Side-chain changes in a nanobody against ribosomal protein bL21

The target is bacterial large ribosomal subunit protein bL21: MTDKEKVKDAYAVVLTGGKQYMVKENDTVEVELLGAEAGEKIELDSVLALSDGKNLQVGNPVIKDAKVSCTVVDNIKGKKVINFKKKRRKGYKRKMGHRQNLTVLQVNSIK

The starting nanobody, numbered sequentially rather than by an antibody scheme: EVQLVESGGRLVRTGGSLRLSCAASGFIDSILLMGWFRQAPGKEREVVAAIFWNFDKTWHADSVKGRFTISRDNAKNTVYLQMNSLKPEDTAVYYCAANTYDPSSGKVYVYWGQGTQVTVSS

Every structure and binding outcome here comes from a prediction, not a measurement.

The first variant is p.Asn54Asp + p.Lys57Phe, both in the nanobody's CDR2. Asn54 only grazes target Gln20, while Lys57 lies against target Tyr11 and Met22. The pair is favored by the calculation and becomes the template, the running best on which further changes are made. Asp54 hydrogen-bonds to Gln20, and Phe57 keeps the lysine's partners while reaching target Val7. A ring plausibly suits this nonpolar patch better than a charged chain, though either change could be responsible.

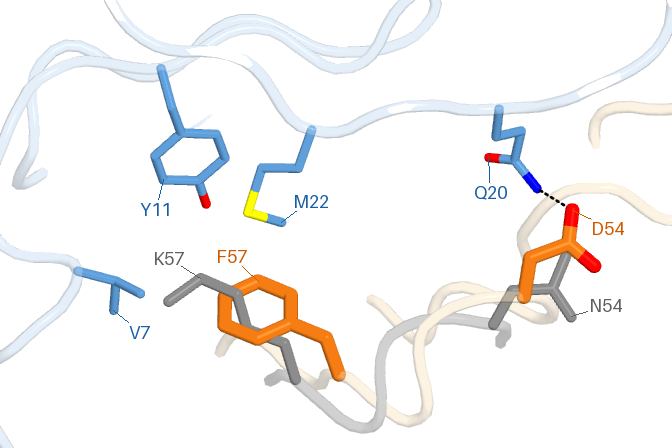
The p.Asn54Asp + p.Lys57Phe changes, with old side chains gray, new ones orange, and target Val7, Tyr11, Gln20 and Met22 blue. These views use one predicted model apiece and draw its polar contacts as dashes; the discussion ignores those that don't recur across predictions.

In CDR3, p.Val110Ala shortens a side chain resting on target Asn60 and Pro61. Predicted affinity increases, and the change joins the template. Alanine keeps both contacts, nanobody Trp112 now touches and hydrogen-bonds to Asn60, and nanobody Asn99 settles against Pro61. Removing valine's branches probably lets these residues approach the target loop.

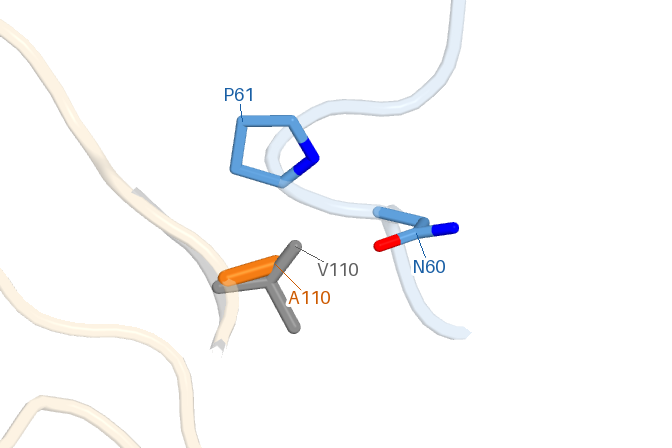
The p.Val110Ala change beside target Asn60 and Pro61.

Next is p.Leu32His in CDR1. The leucine contacts target Gln20 and Leu48, and its backbone hydrogen-bonds to Gln20. This variant is far inferior by the score. Histidine retains the backbone bond and touches target Leu15, but gives up the leucine's packing. Nanobody Asp54 also loses its bond to Gln20. A flat, polar ring seems a poor substitute for an aliphatic chain here.

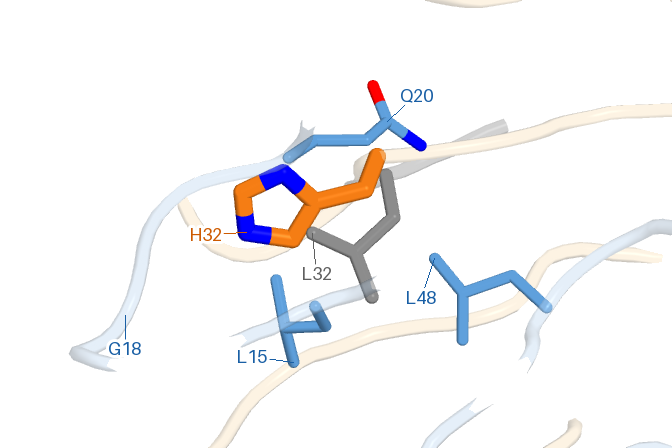
The p.Leu32His change among target Leu15, Gly18, Gln20 and Leu48.

The variant p.Asp54Leu + p.Trp59Leu replaces the aspartate bonded to target Gln20 and a CDR2 tryptophan lying on target Asn55 and Leu56. Predicted affinity decreases sharply. Leu54 hardly meets Gln20, while Leu59 keeps Leu56 but trades Asn55 for target Tyr11. Nanobody Phe55 loses target Tyr21 and Met22, although nanobody Leu33 and Val47 gain contacts. Losing the polar group, the broad indole or both may account for the cost.

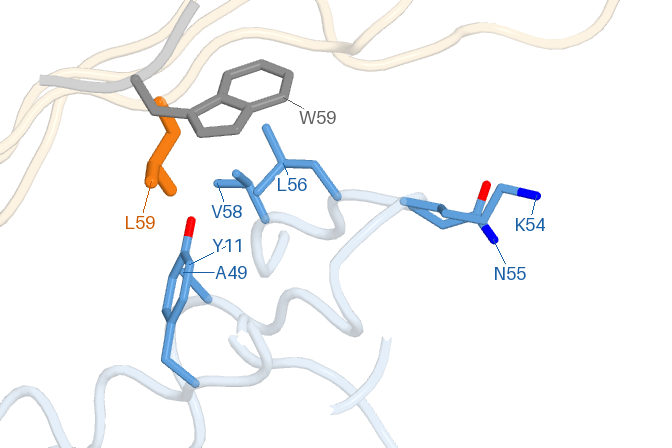
The p.Trp59Leu change with target Tyr11, Asn55, Leu56 and nearby residues.

With p.Leu32Asn, the leucine against target Gln20 and Leu48 becomes a polar residue of similar size. The calculation strongly disfavors it. Asparagine preserves both the contact and the backbone bond with Gln20, but no longer touches Leu48. This suggests that size alone is insufficient and that the position needs a hydrocarbon surface.

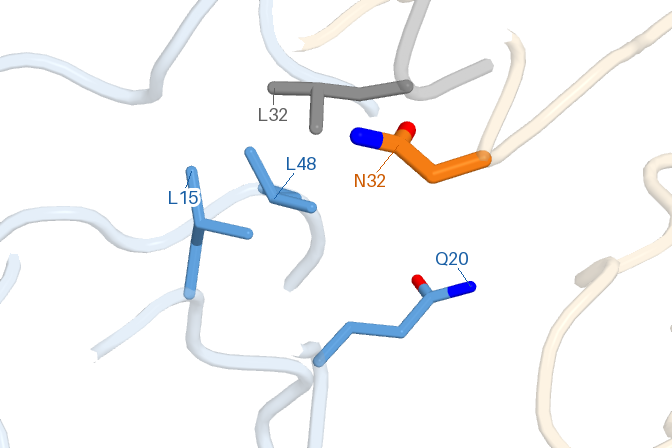
The p.Leu32Asn change near target Leu15, Gln20 and Leu48.

The pair p.Asp54Gln + p.Trp59Ile again alters the partner of target Gln20 and the ring covering target Asn55 and Leu56. It is predicted to be deleterious. The nanobody shifts on the target, and Gln54 forms hydrogen bonds to the backbone of target Gly18 and Gln20. Ile59 meets target Tyr11 and Leu56 but leaves Asn55, as leucine did. The new bonds may not repay the shift or the missing indole.

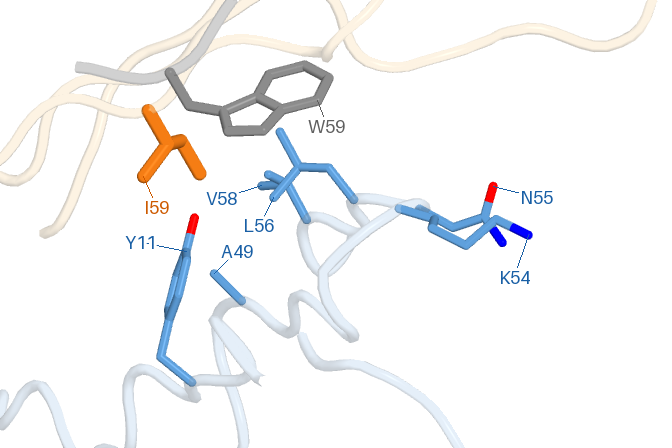
The p.Trp59Ile change with target Tyr11, Asn55, Leu56 and their neighbors.

On its own, p.Asp54Arg reverses the charge of the residue bonded to target Gln20. The result is inferior to the template by the score. Arginine leans on Gln20 without forming the hydrogen bond. Its length or positive charge probably fits this spot less well than the compact aspartate.

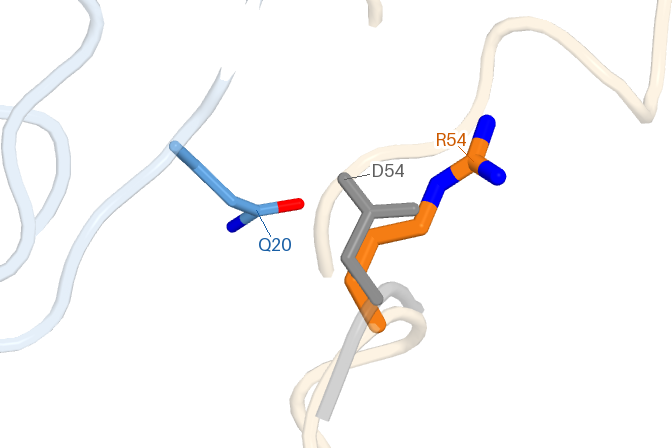
The p.Asp54Arg change next to target Gln20.

In p.Asp54Glu + p.Phe57Val, the acid bonded to target Gln20 grows longer and the ring on target Tyr11 and Met22 is removed. Predicted affinity decreases. Glu54 makes only marginal contact with Gln20, Val57 holds just Met22, and nanobody Leu32 loses its backbone bond to Gln20. Glutamate may be too long, or valine too short to cover Tyr11.

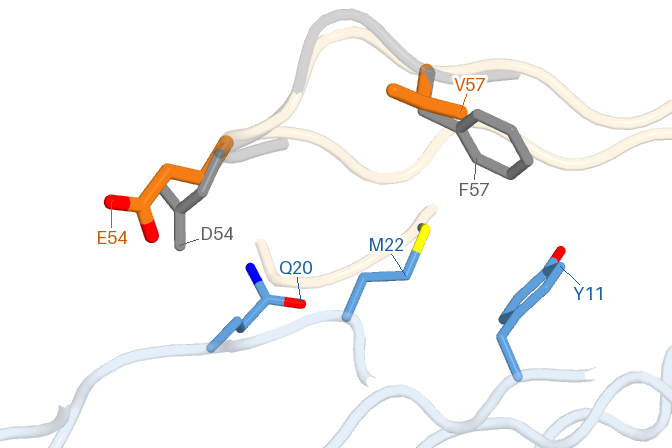
The p.Asp54Glu + p.Phe57Val changes with target Tyr11, Gln20 and Met22.

The variant p.Asp54Arg + p.Phe57Leu changes the same partners of target Gln20, Tyr11 and Met22. It is disfavored by the calculation. Arg54 contacts Gln20 without a hydrogen bond, and Leu57 only skims Tyr11 and Met22. Because arginine is unfavorable alone, the leucine's share is uncertain.

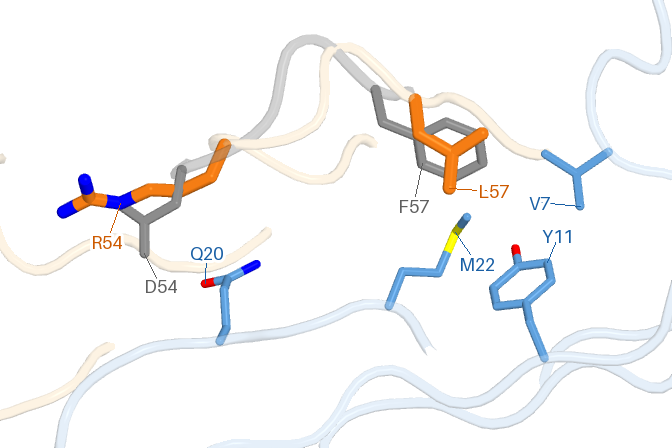
The p.Asp54Arg + p.Phe57Leu changes with target Val7, Tyr11, Gln20 and Met22.

Back in CDR1, p.Leu32Phe puts a nonpolar ring where leucine meets target Gln20 and Leu48. The change is predicted to be strongly deleterious. Phenylalanine touches both residues, but its backbone bond to Gln20 is gone, and nanobody Asn99 loses its hold on target Pro61. The bulkier ring may disturb how the surrounding loops sit.

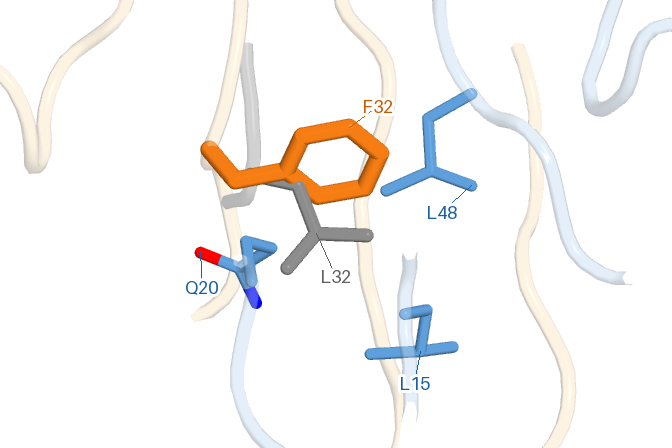
The p.Leu32Phe change beside target Leu15, Gln20 and Leu48.

In CDR2, p.Trp53Pro + p.Phe55Leu replaces a tryptophan with no consistent target contact and a phenylalanine spanning target Val13, Gln20, Tyr21 and Met22. The variant is superior by the score, and both changes enter the template. Pro53 also lacks a steady partner, and Leu55 keeps only Val13 and Gln20. Nanobody Leu33 gains target Val58, while nanobody Asp54 loses its hydrogen bond. These contacts do not explain the gain, though proline might help shape the loop.

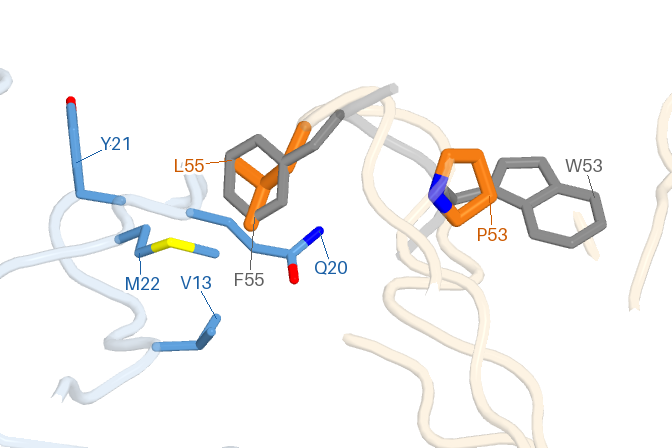
The p.Trp53Pro + p.Phe55Leu changes with target Val13, Gln20, Tyr21 and Met22.

On this template, p.Leu32Trp enlarges a residue that now touches target Leu15, Gln20 and Leu48. There is a large decrease in predicted affinity. Tryptophan keeps those partners and the backbone bond to Gln20, and adds target Gly18, so lost contacts are no explanation. Taken with histidine, asparagine and phenylalanine, it suggests a site sensitive to both shape and polarity.

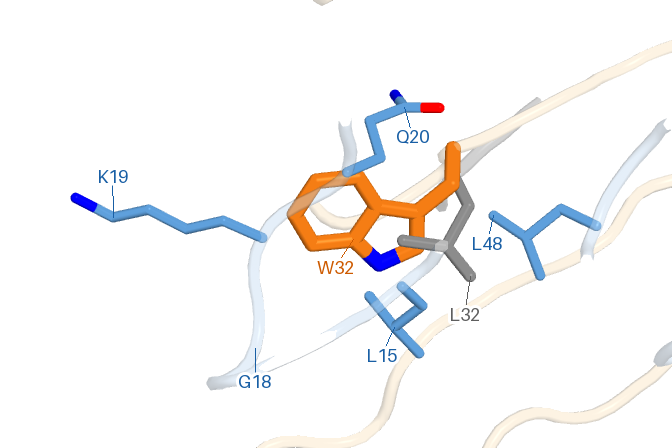
The p.Leu32Trp change among target Leu15, Gly18, Lys19, Gln20 and Leu48.

The pair p.Phe57Leu + p.Ala110Gly alters the ring on target Tyr11 and Met22 and the methyl group on target Asn60 and Pro61. The calculation disfavors it. Leu57 retains both partners, whereas Gly110 leaves Asn60 and scarcely reaches Pro61. Glycine may remove useful packing and loosen CDR3, but the loss of the ring could also contribute.

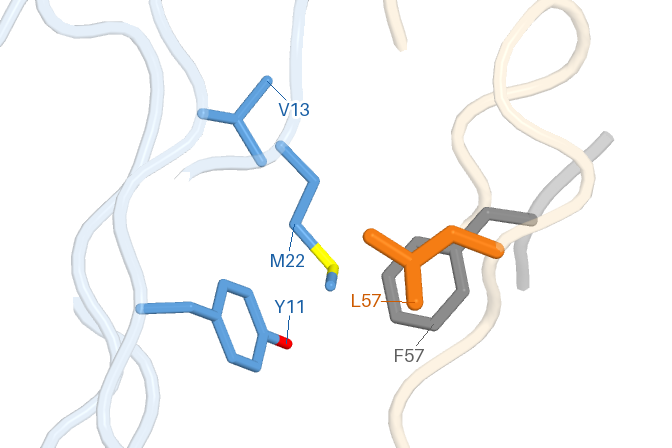
The p.Phe57Leu change near target Tyr11, Val13 and Met22.

With p.Phe57Asp + p.Tyr109Arg, charges replace the ring against target Tyr11 and Met22 and a CDR3 tyrosine that brushes target Pro61. This is predicted to be deleterious. Asp57 keeps only Met22, and Arg109 stays as peripheral as the tyrosine. A carboxylate on a nonpolar patch is a plausible cause, although the variant does not isolate it.

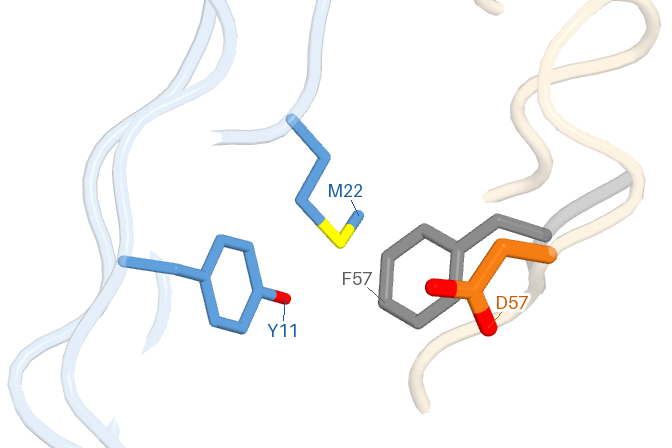
The p.Phe57Asp change beside target Tyr11 and Met22.

The variant p.Phe52Leu + p.Leu55Phe swaps two CDR2 side chains. Phe52 sits on target Val13 and Ala49, and Leu55 on target Val13 and Gln20. By the score, the swap is inferior. Leu52 loses Ala49, while Phe55 leaves Val13 and picks up target Tyr21 and Met22. Nanobody Asp54 regains its bond to Gln20, but nanobody Leu32 loses its own, along with its contact to target Leu15. Moving the bulk may unseat CDR1.

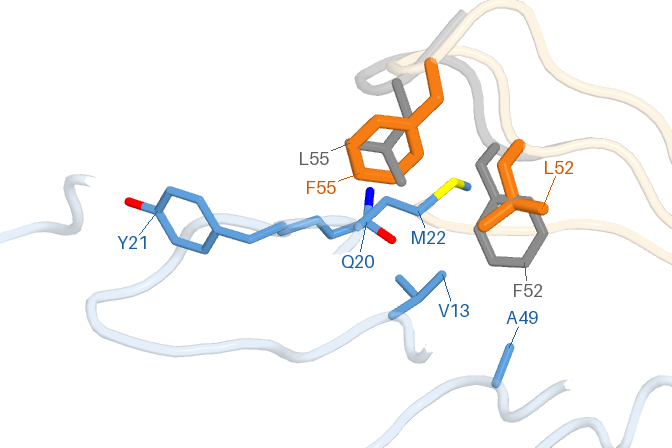
The p.Phe52Leu + p.Leu55Phe changes with target Val13, Gln20, Tyr21, Met22 and Ala49.

In p.Leu55Phe + p.Asn99His, the leucine on target Val13 and Gln20 changes together with a CDR3 asparagine that hydrogen-bonds to the backbone of target Gly59 and Pro61. Predicted affinity decreases. Phe55 adds target Tyr21 and Met22, and nanobody Asp54 bonds to Gln20 again. His99 touches both loop residues but bonds only to Gly59, and nanobody Leu32 loses target Leu15 and Leu48. The missing bond to Pro61 or the poorer packing of Leu32 could be responsible.

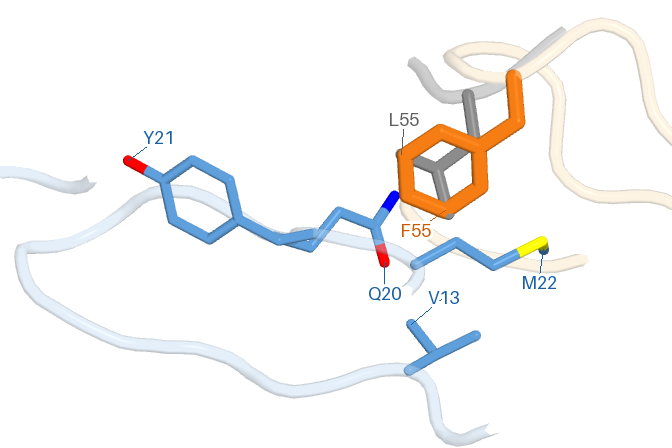
The p.Leu55Phe change with target Val13, Gln20, Tyr21 and Met22.

The best design overall carries p.Trp53Pro + p.Asn54Asp + p.Phe55Leu + p.Lys57Phe + p.Val110Ala. It is far superior to the start by the score, and its interface is predicted with confidence.

Its sequence: EVQLVESGGRLVRTGGSLRLSCAASGFIDSILLMGWFRQAPGKEREVVAAIFPDLDFTWHADSVKGRFTISRDNAKNTVYLQMNSLKPEDTAVYYCAANTYDPSSGKVYAYWGQGTQVTVSS

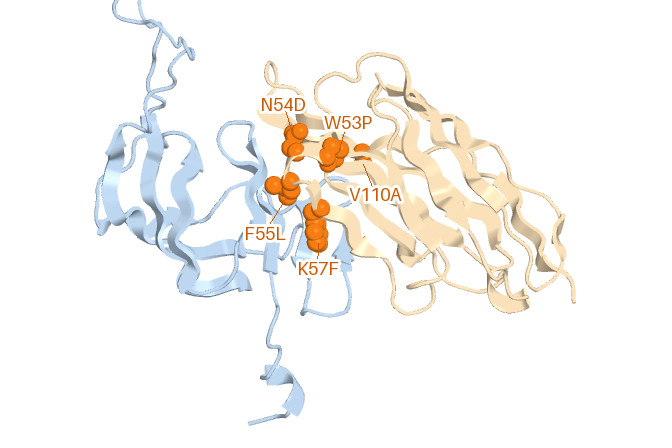
The final complex, with the target pale blue, the nanobody pale orange, and side chains that differ from the start as orange spheres.

The predictions favor a binder that covers the target's strands with well-fitted nonpolar side chains. Nanobody Leu32, against target Leu15, Gln20 and Leu48, is the clearest requirement, since every polar or aromatic replacement tried is heavily penalized. In CDR2, the favored set is Phe52 on target Val13 and Ala49, Phe57 on target Tyr11 and Met22, Trp59 on target Asn55 and Leu56, and Leu55, alongside Pro53, on target Val13 and Gln20. The evidence for these comes from paired changes. At nanobody position 54, the short aspartate is preferred to arginine, though its hydrogen bond appears dispensable.

Along the target loop from Gly59 to Val62, the predictions favor nanobody Asn99 bonding to the backbone and a small alanine at position 110, which seems to let nanobody Trp112 reach target Asn60. They argue against combinations that put a larger residue at nanobody position 54, strip the rings from 52, 57 or 59, or reduce 110 to glycine. They also discourage adding bulk merely to touch more of the target, since a side chain can gain contacts while predicted affinity falls.